A small binder against an archaeal PIN domain

One arginine stands out on this target, a PIN domain-containing protein from Archaea. It sits on a helix in the middle of the binding site, offering both a positive tip and a long stem to pack against. The binding effects described here, like the structures behind them, came from prediction rather than measurement.

Target sequence: MRLKILTLDANVFIAALKADEEYSEECADILRKLPGKFVMAEPSIVYQEVCGTLARRVGIDVARKAEKLLDSMLHPRLVFECSSSFCKAAYSLCHEYNIYSVDALYLKVALDTRVILVSLDERDFINRVKRKNPPIEVYHVSEFPY

Starting binder, 71 residues: MITDEEFHNDPKLRAEILKDLKRRMGPDFPNSLDGFVVDDDGKVVNEGGKLSKEEVKALRKKLRKKKKKKK

Structure prediction before any mutation:
């Protein structure tokens, strides 16, 4: 099987790490298949969203551990800096797809790299993106076929 | 920015990235991932990755049931 490159929304990482979250096992199963089946392409904001969420909801020590885990799972050449230039190139996606501003950064990475987008946010992200028939595969975690 | 096609059409680049990822992840992956499981109280419940994959799955199932009962 061809190795797949994925852009995972922050909520996929968070659910993999918080065992009480819906789809926690399914999200963890995706990460367990690194790097043999999957490799990640992510906007750099993924660090802020994952670690910031865990810092607020759980604690700073867990957030620091999550940062190191992300560093181990993400290759620097596949982490895309959310510079002002990148954001200026991405915000029109909010209008085109009717999605939230930060979600557009994940979509921008997935579109520019031609990779698979995966998220737990069905209503406000995945379904809205699918309605426009983008030139990439887009899945909610529950329908992820790989 | 590396595209899916560029990644798959450049075996040297692909091998270099995969080698670097394996080094960064270390020999304990995915046990290191499973050793980072956080419960509903914010505690790391499998620190050190001592539980098997099936035991971690059972733990997640128990925590989901506990969360439903709090509803």
């Amino acid at each position: 099987m061809r190795l797949k490159i994925l852009t995972l929304d922050a909520n996929v990482f968070i659910a993999a790490l918080k065992a009480d979250e819906e789809y926690s096992e399914e999200c963890a199963d995706i990460l367990r298949k690194l790097p043999g089946k999957f490799v990640m392409a992510e906007p750099s904001i993924v660090y802020q969203e994952v670690c910031g969420t865990l810092a607020r909801r759980v604690g700073i020590d867990v957030a620091r551990k999550a940062e190191k885990l992300l560093d181990s799972m993400l290759h620097p050449r596949l982490v895309f800096e959310c510079s002002s230039s990148f954001c200026k190139a991405a915000y029109s996606l909010c209008h085109e797809y009717n999605i939230y501003s930060v979600d557009a950064l994940y979509l921008k990475v997935a579109l520019d790299t031609r990779v698979i987008l995966v998220s737990l946010d069905e209503r406000d992200f995945i379904n809205r993106v699918k309605r426009k028939n983008p030139p990439i595969e887009v899945y909610h975690v529950s329908e992820f076929p790989y | 920015m590396i595209t899916d096609e560029e990644f798959h059409n450049d075996p040297k680049l692909r091998a270099e990235i995969l080698k670097d990822l394996k080094r960064r992840m270390g020999p304990d992956f995915p046990n290191s991932l499973d050793g980072f499981v956080v419960d509903d109280d914010g505690k790391v419940v499998n620190e050190g990755g001592k539980l098997s994959k099936e035991e971690v799955k059972a733990l997640r199932k128990k925590l989901r049931k506990k969360k439903k009962k709090k509803k």

That arginine is the target's Arg32. Each round edited the binder's best design so far, the baseline. In what follows, the residues being replaced are the binder's, and the partners they touch are the target's.

We began with L21Q/M25L/G35A. In the binder's second helix, Leu21 lay against the target's Pro35, Val39, Leu74 and His75, and Met25 against Leu34 and Pro35. Gly35, in its third helix, had no steady partner. In the prediction, the variant performed on par with the baseline, which stayed. Gln21 traded Val39 and Leu74 for hydrogen bonds to the backbone of Ser72, Met73 and His75, while Leu25 added Ser72 and Met73. Gains and losses may have cancelled.

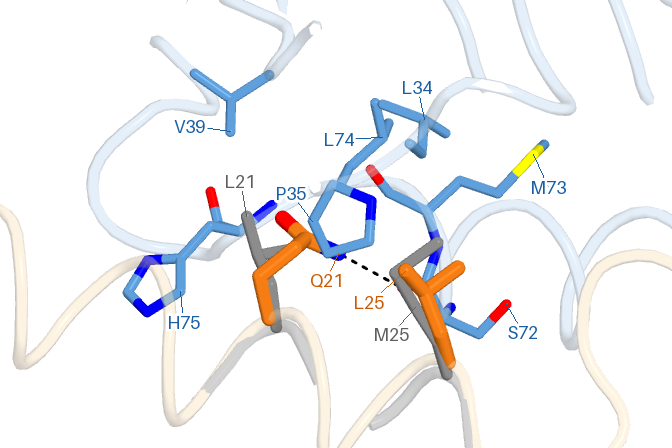
L21Q and M25L near the target's Leu34, Pro35 and Ser72 to His75, with old side chains gray, new ones orange and target residues blue. Throughout, dashed lines are the polar contacts of just the one model drawn; a bond that most other predictions lack is treated as absent in the text.

Round two was I2L/I17A/D20Y. The binder's Ile2 touched the target's Arg77 and Leu78, while Ile17 packed on His75 and Asp20 hydrogen-bonded to it. The variant behaved as a compromised binder in the model. Leu2 lost Arg77, Ala17 hardly reached His75, and Tyr20 replaced the hydrogen bond with packing on His75 and Pro76. A looser hold on this target loop was a plausible cause.

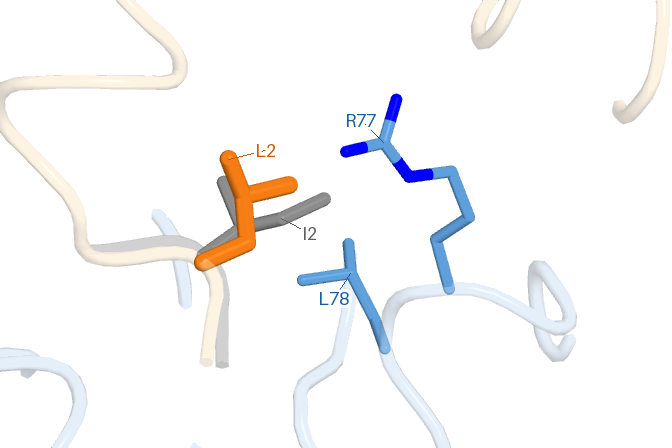
I2L beside the target's Arg77 and Leu78.

Round three tried L21Q/M25L/V38I/K53L. Leu21 and Met25 still flanked the target's Pro35. Val38, on the binder's first strand, made backbone hydrogen bonds with Leu17 and Ala19 and touched Lys18 and Val58. Lys53, in the fourth helix, held its positive charge near Arg32. One would expect this variant to bind more tightly, and it became the baseline. Gln21 and Leu25 repeated their earlier contacts. Ile38 kept the backbone bonds and extended its packing to Leu17, Leu54 and Val62, and Leu53 rested on Arg32. Given round one, a fuller hydrophobic pocket and relief of charge repulsion were the likelier explanations, though they could not be separated.

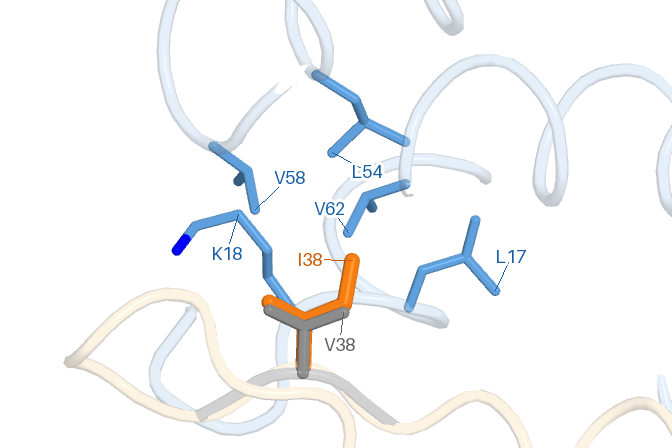
V38I among the target's Leu17, Lys18, Leu54, Val58 and Val62.

Next came K22T/L25P/R60Y. The binder's Lys22 grazed the target's Pro35, and Leu25 lay on Leu34, Pro35, Ser72 and Met73. Arg60, in the fourth helix, hydrogen-bonded to Ser24 and the Ala16 backbone and formed a salt bridge with Glu25. Predicted engagement of the target waned sharply. No reliable bound arrangement emerged, so there were no new contacts to read. Proline may have disrupted the helix, and tyrosine could not have supplied the salt bridge.

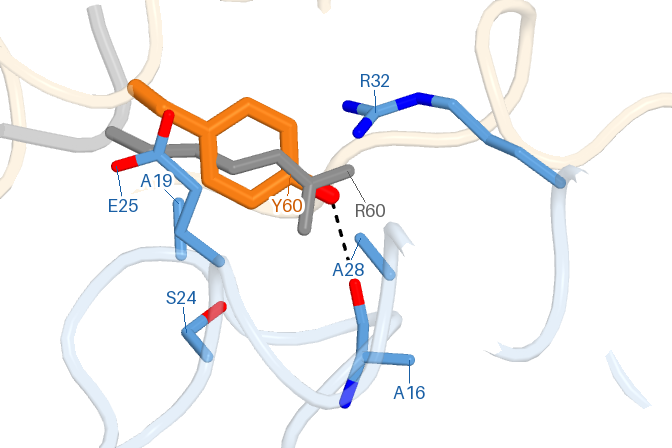
R60Y near the target's Ala16, Ser24, Glu25 and Arg32.

Round five was R24N/L33W/D40H/L63D. The binder's Arg24, in the second helix, hydrogen-bonded to the backbone of the target's Asp71 and Leu74. Leu33, in the third, touched Leu31 and Arg32, while Asp40 met Asp20 and Leu63 met Ala19. The variant was predicted to perform far worse than the baseline. Asn24 lost the backbone bonds, probably being too short. Trp33 reached widely, including to Leu17, Ala28 and Met73, but left Arg32. His40 and Asp63 both lay against the target's Asp20, an awkward neighbour for another acid.

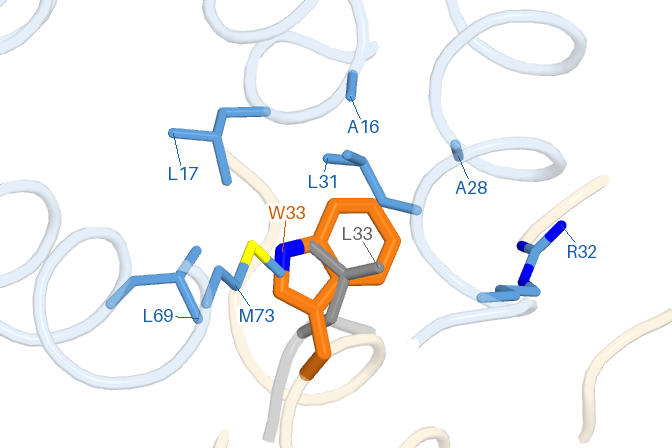
L33W among the target's Leu17, Ala28, Leu31, Arg32 and Met73.

Round six brought A15E/K22R/G35A. The binder's Ala15 and Gly35, both helical, had no steady partners, and Lys22 only brushed the target's Pro35. The variant behaved as an improved binder in the model and became the baseline. Arg22 now packed on Pro35, while Glu15 and Ala35 stayed out of contact. So small a change in contacts explained little, although alanine might have steadied its helix better than glycine.

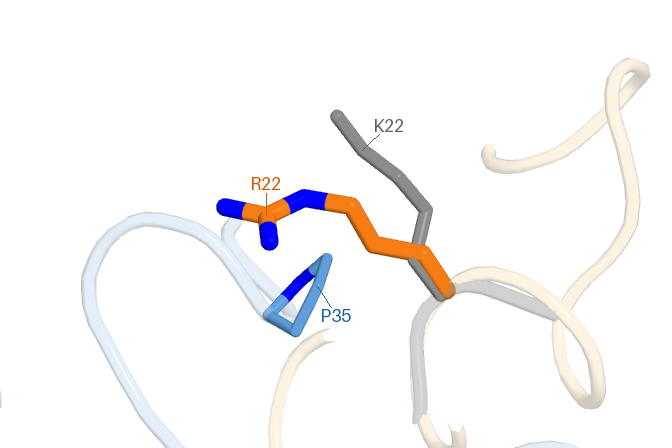
K22R beside the target's Pro35.

Then came D4E/F7Y/L18M. In the binder's first helix, Asp4 made a backbone hydrogen bond with the target's Thr113 and touched Arg114, and Phe7 lay on Leu3 and Ile5. Leu18, in the second, also touched Leu3. This variant would be expected to bind more weakly than the baseline. All those contacts survived, and Met18 added Pro35, so they did not account for the loss. Tyrosine's hydroxyl may have suited the greasy patch poorly, and the binder's Lys57 now came near the like-charged Arg32.

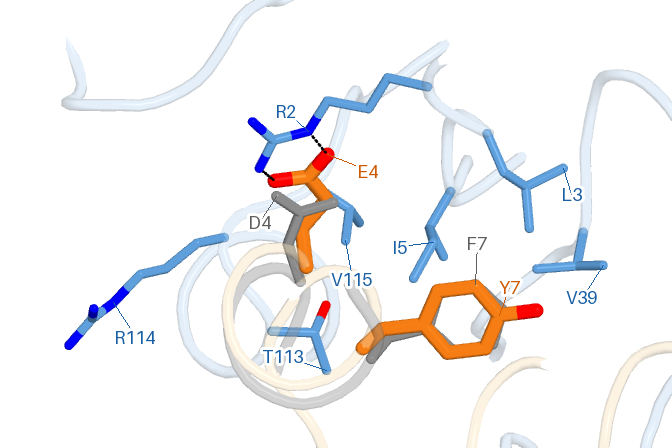
D4E and F7Y near the target's Leu3, Ile5, Thr113 and Arg114.

Round eight was R22K/F29I/D40Q/L53E. The binder's Phe29, in a loop, spanned the target's Leu31, Arg32, Leu34 and Met73. Arg22 touched Pro35, Asp40 touched Asp20, and Leu53 touched Arg32. Modelled engagement fell steeply. Ile29 kept only Met73, Lys22 lost Pro35, and Gln40 stayed on Asp20. Glu53, despite its complementary charge, scarcely reached Arg32. Thinner packing around that arginine was a likely contributor.

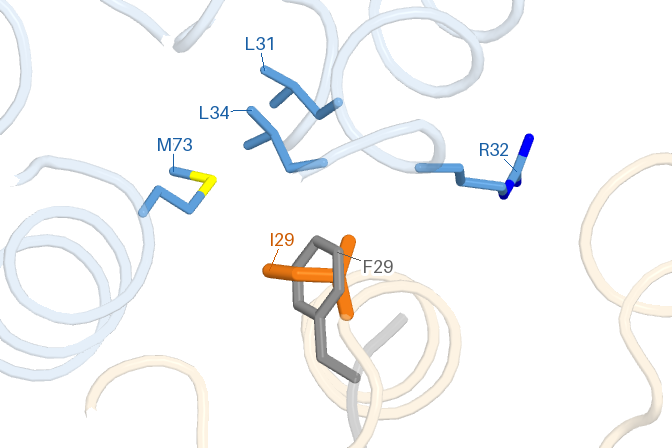
F29I near the target's Leu31, Arg32, Leu34 and Met73.

Round nine tried L18W/R24M/V56T. The binder's Leu18 touched the target's Leu3, Arg24 bonded to the Asp71 and Leu74 backbone, and Val56 skimmed Arg32. Against the target, predicted performance was far below the baseline's. Trp18 left Leu3 for Pro35, and Thr56 changed little. Met24 packed on Ser72, His75 and Pro76, but its side chain had no hydrogen bond to donate, which may have been costly.

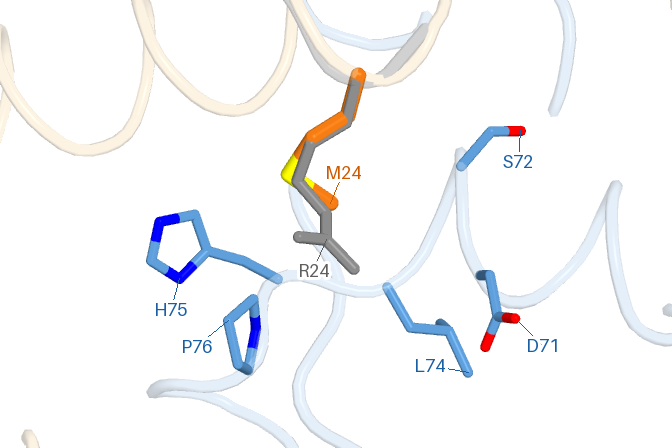
R24M beside the target's Asp71, Ser72, Leu74, His75 and Pro76.

Round ten was R24K/F36Y/L53I. The binder's Arg24 held those same backbone bonds, and Leu53 lay on the target's Arg32. Phe36, in a loop, touched Leu17, Val62, Lys65, Ala66 and Leu69. The modelled variant behaved as a roughly equivalent binder, and the baseline stayed. Lys24 preserved the bonds, suggesting that another long, positive donor could serve. Ile53 stayed on Arg32. Tyr36 kept only Lys65 and Leu69, perhaps offset by the binder's Leu33 and Val37 gaining Leu69 and Leu17, respectively.

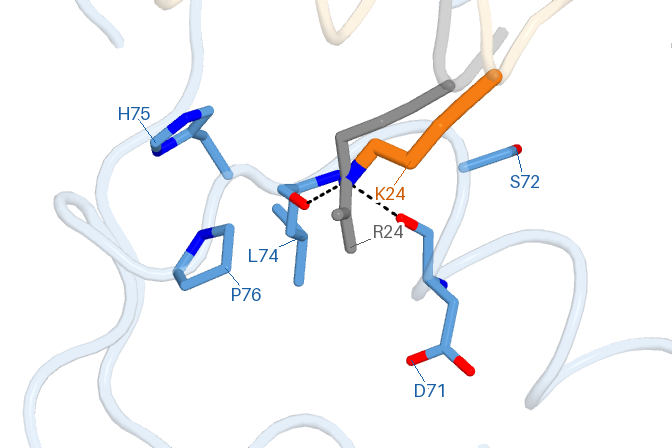
R24K beside the target's Asp71, Ser72, Leu74, His75 and Pro76.

Round eleven, R24M/F36R/L53M, revisited the same residues, with their hold on the target's backbone, its Leu17 to Leu69 patch and Arg32. Here one would expect weaker binding than the baseline's. Met24 again lacked the hydrogen bonds, Arg36 touched only Leu69, and Met53 remained on Arg32. The missing donor and a charge brought to a largely hydrophobic patch could both have contributed.

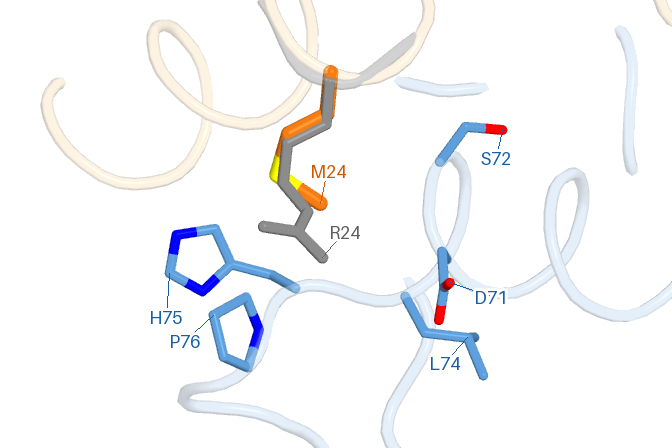
R24M near the target's Asp71 and Leu74 to Pro76.

Next was R24Q/I38A/V44K/R60N. The binder's Arg24 bonded to the target's backbone, Ile38 filled the pocket by Leu54, and Val44 grazed Val62. Arg60 linked Ala16, Ser24 and Glu25. Predicted engagement dropped greatly. Gln24 kept its backbone bonds and added one to Ser72. Ala38, however, lost the strand's hydrogen bonds and much of the pocket, Lys44 had no steady partner, and Asn60 barely reached Ala19. The damage probably lay mainly around positions 38 and 60.

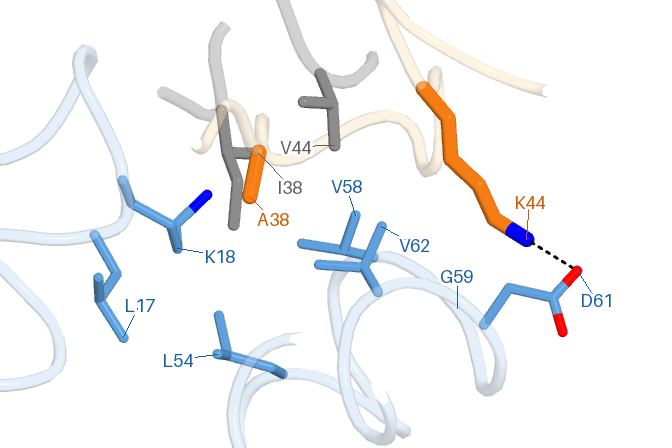
I38A and V44K near the target's Leu17, Lys18, Leu54, Val58 and Val62.

Round thirteen was L18E/R60H/L63D. The binder's Leu18 and Leu63 touched the target's Leu3 and Ala19, respectively, and Arg60 held its polar network. In the model, the variant performed far worse than the baseline. Glu18 shifted to Pro35, and Asp63 lost contact. His60 kept the Ser24 hydrogen bond but neither the Ala16 bond nor the Glu25 salt bridge. Arginine's reach and charge seemed hard to replace, though both lost leucines may also have mattered.

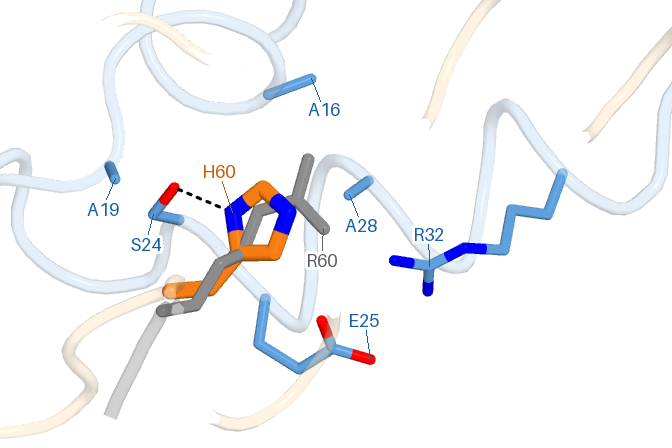
R60H near the target's Ala16, Ser24, Glu25 and Ala28.

Round fourteen tried L25M/I38V/K62E. The binder's Leu25 reached the target's Ser72 and Met73, Ile38 sat in its pocket, and Lys62 had no steady partner. The prediction was for a severely compromised binder. Met25 lost Ser72 and Met73, and Val38 kept its backbone bonds but lost Leu17, Leu54 and Val62 packing. This reinforced the case for snug hydrophobic fits, although Glu62, still out of contact, might have acted indirectly.

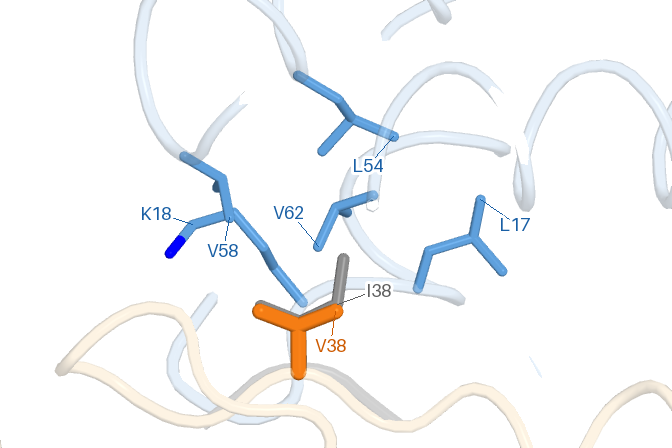
I38V among the target's Leu17, Lys18, Leu54, Val58 and Val62.

Then came H8N/Q21L/F29W/K50N. The binder's His8 touched the target's Arg2 and Ile5 and bonded to the Leu3 backbone. Gln21 bonded to the Ser72 and Met73 backbone, Phe29 lay by Leu31 and Leu34, and Lys50 had no steady partner. One would expect this variant to bind about as tightly as the baseline, which stayed. Asn8 kept its hydrogen bond, Leu21 traded polar bonds for packing on Val39 and His75, and Asn50 remained free. Trp29 touched Leu69 and Met73 and hydrogen-bonded to the Leu31 and Leu34 backbone, so another aromatic appeared acceptable.

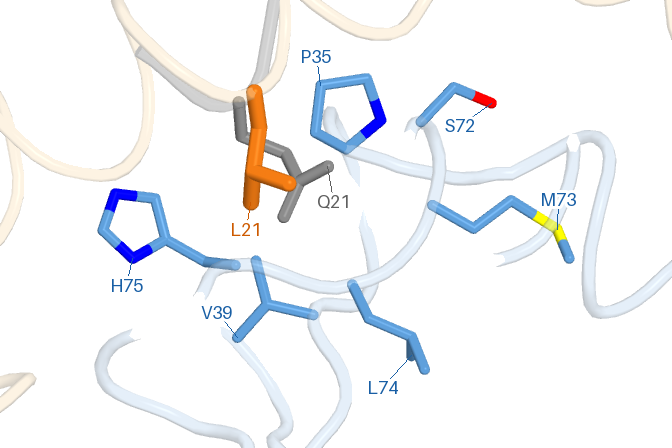
Q21L near the target's Pro35, Val39 and Ser72 to His75.

Round sixteen was F29L/L33Q/D34F. The binder's Phe29 and Leu33 both lay on the target's Leu31 and Arg32, and Asp34 formed a salt bridge with Arg32. Computed engagement waned drastically. Leu29 lost steady contact, Gln33 exchanged its packing for a hydrogen bond to Arg32, and Phe34 moved to Ala16, Ala28 and Leu31. Dismantling the cradle around the arginine was the likely reason.

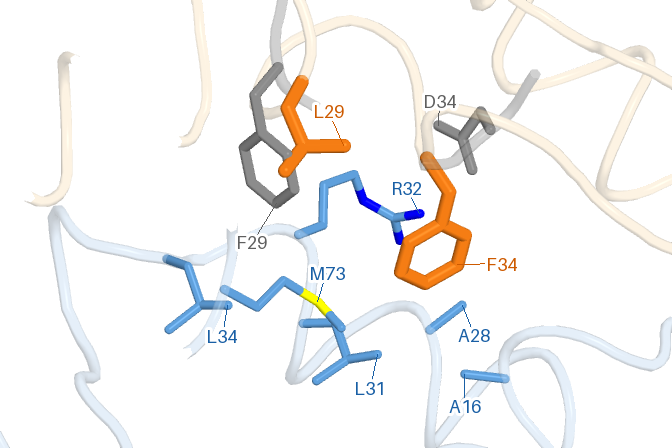
F29L and D34F near the target's Ala28, Leu31, Arg32 and Leu34.

The best design was therefore the one from round six, carrying A15E/L21Q/K22R/M25L/G35A/V38I/K53L. It was predicted to bind far better than the start, with a confidently modelled interface.

Its sequence: MITDEEFHNDPKLREEILKDQRRRLGPDFPNSLDAFVIDDDGKVVNEGGKLSLEEVKALRKKLRKKKKKKK

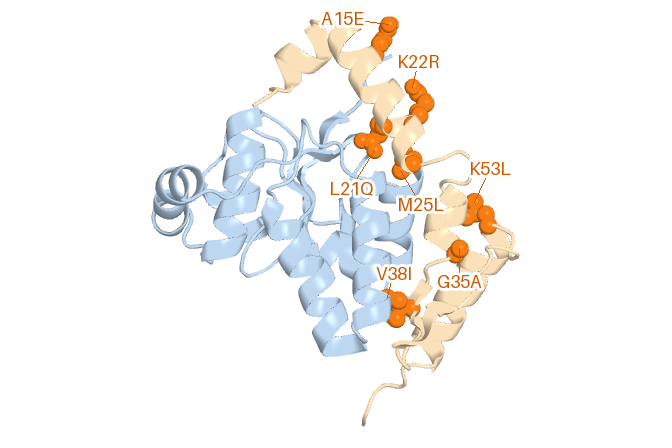
The final complex, with the target pale blue, the binder pale orange and side chains that differ from the start as orange spheres.

What did this target want from a binder? Edits always came in groups, so each preference is an inference. Around the target's Arg32, the predictions favored an aromatic at binder position 29, leucine at 33, aspartate at 34, and leucine or isoleucine at 53. They favored isoleucine at 38, filling the pocket while its backbone paired with the target, and arginine at 60, reaching Ser24 and Glu25. Position 24 did best with arginine or lysine bonding to the target's backbone, 25 and 18 with leucine, and 36 with an aromatic. Position 21 accepted glutamine or leucine.

The predictions argued against smaller side chains at 29 and 38, uncharged ones at 24 and 60, proline at 25, and acids in place of the leucines that touched the target. Extra contacts did not rescue variants that had given up these anchors.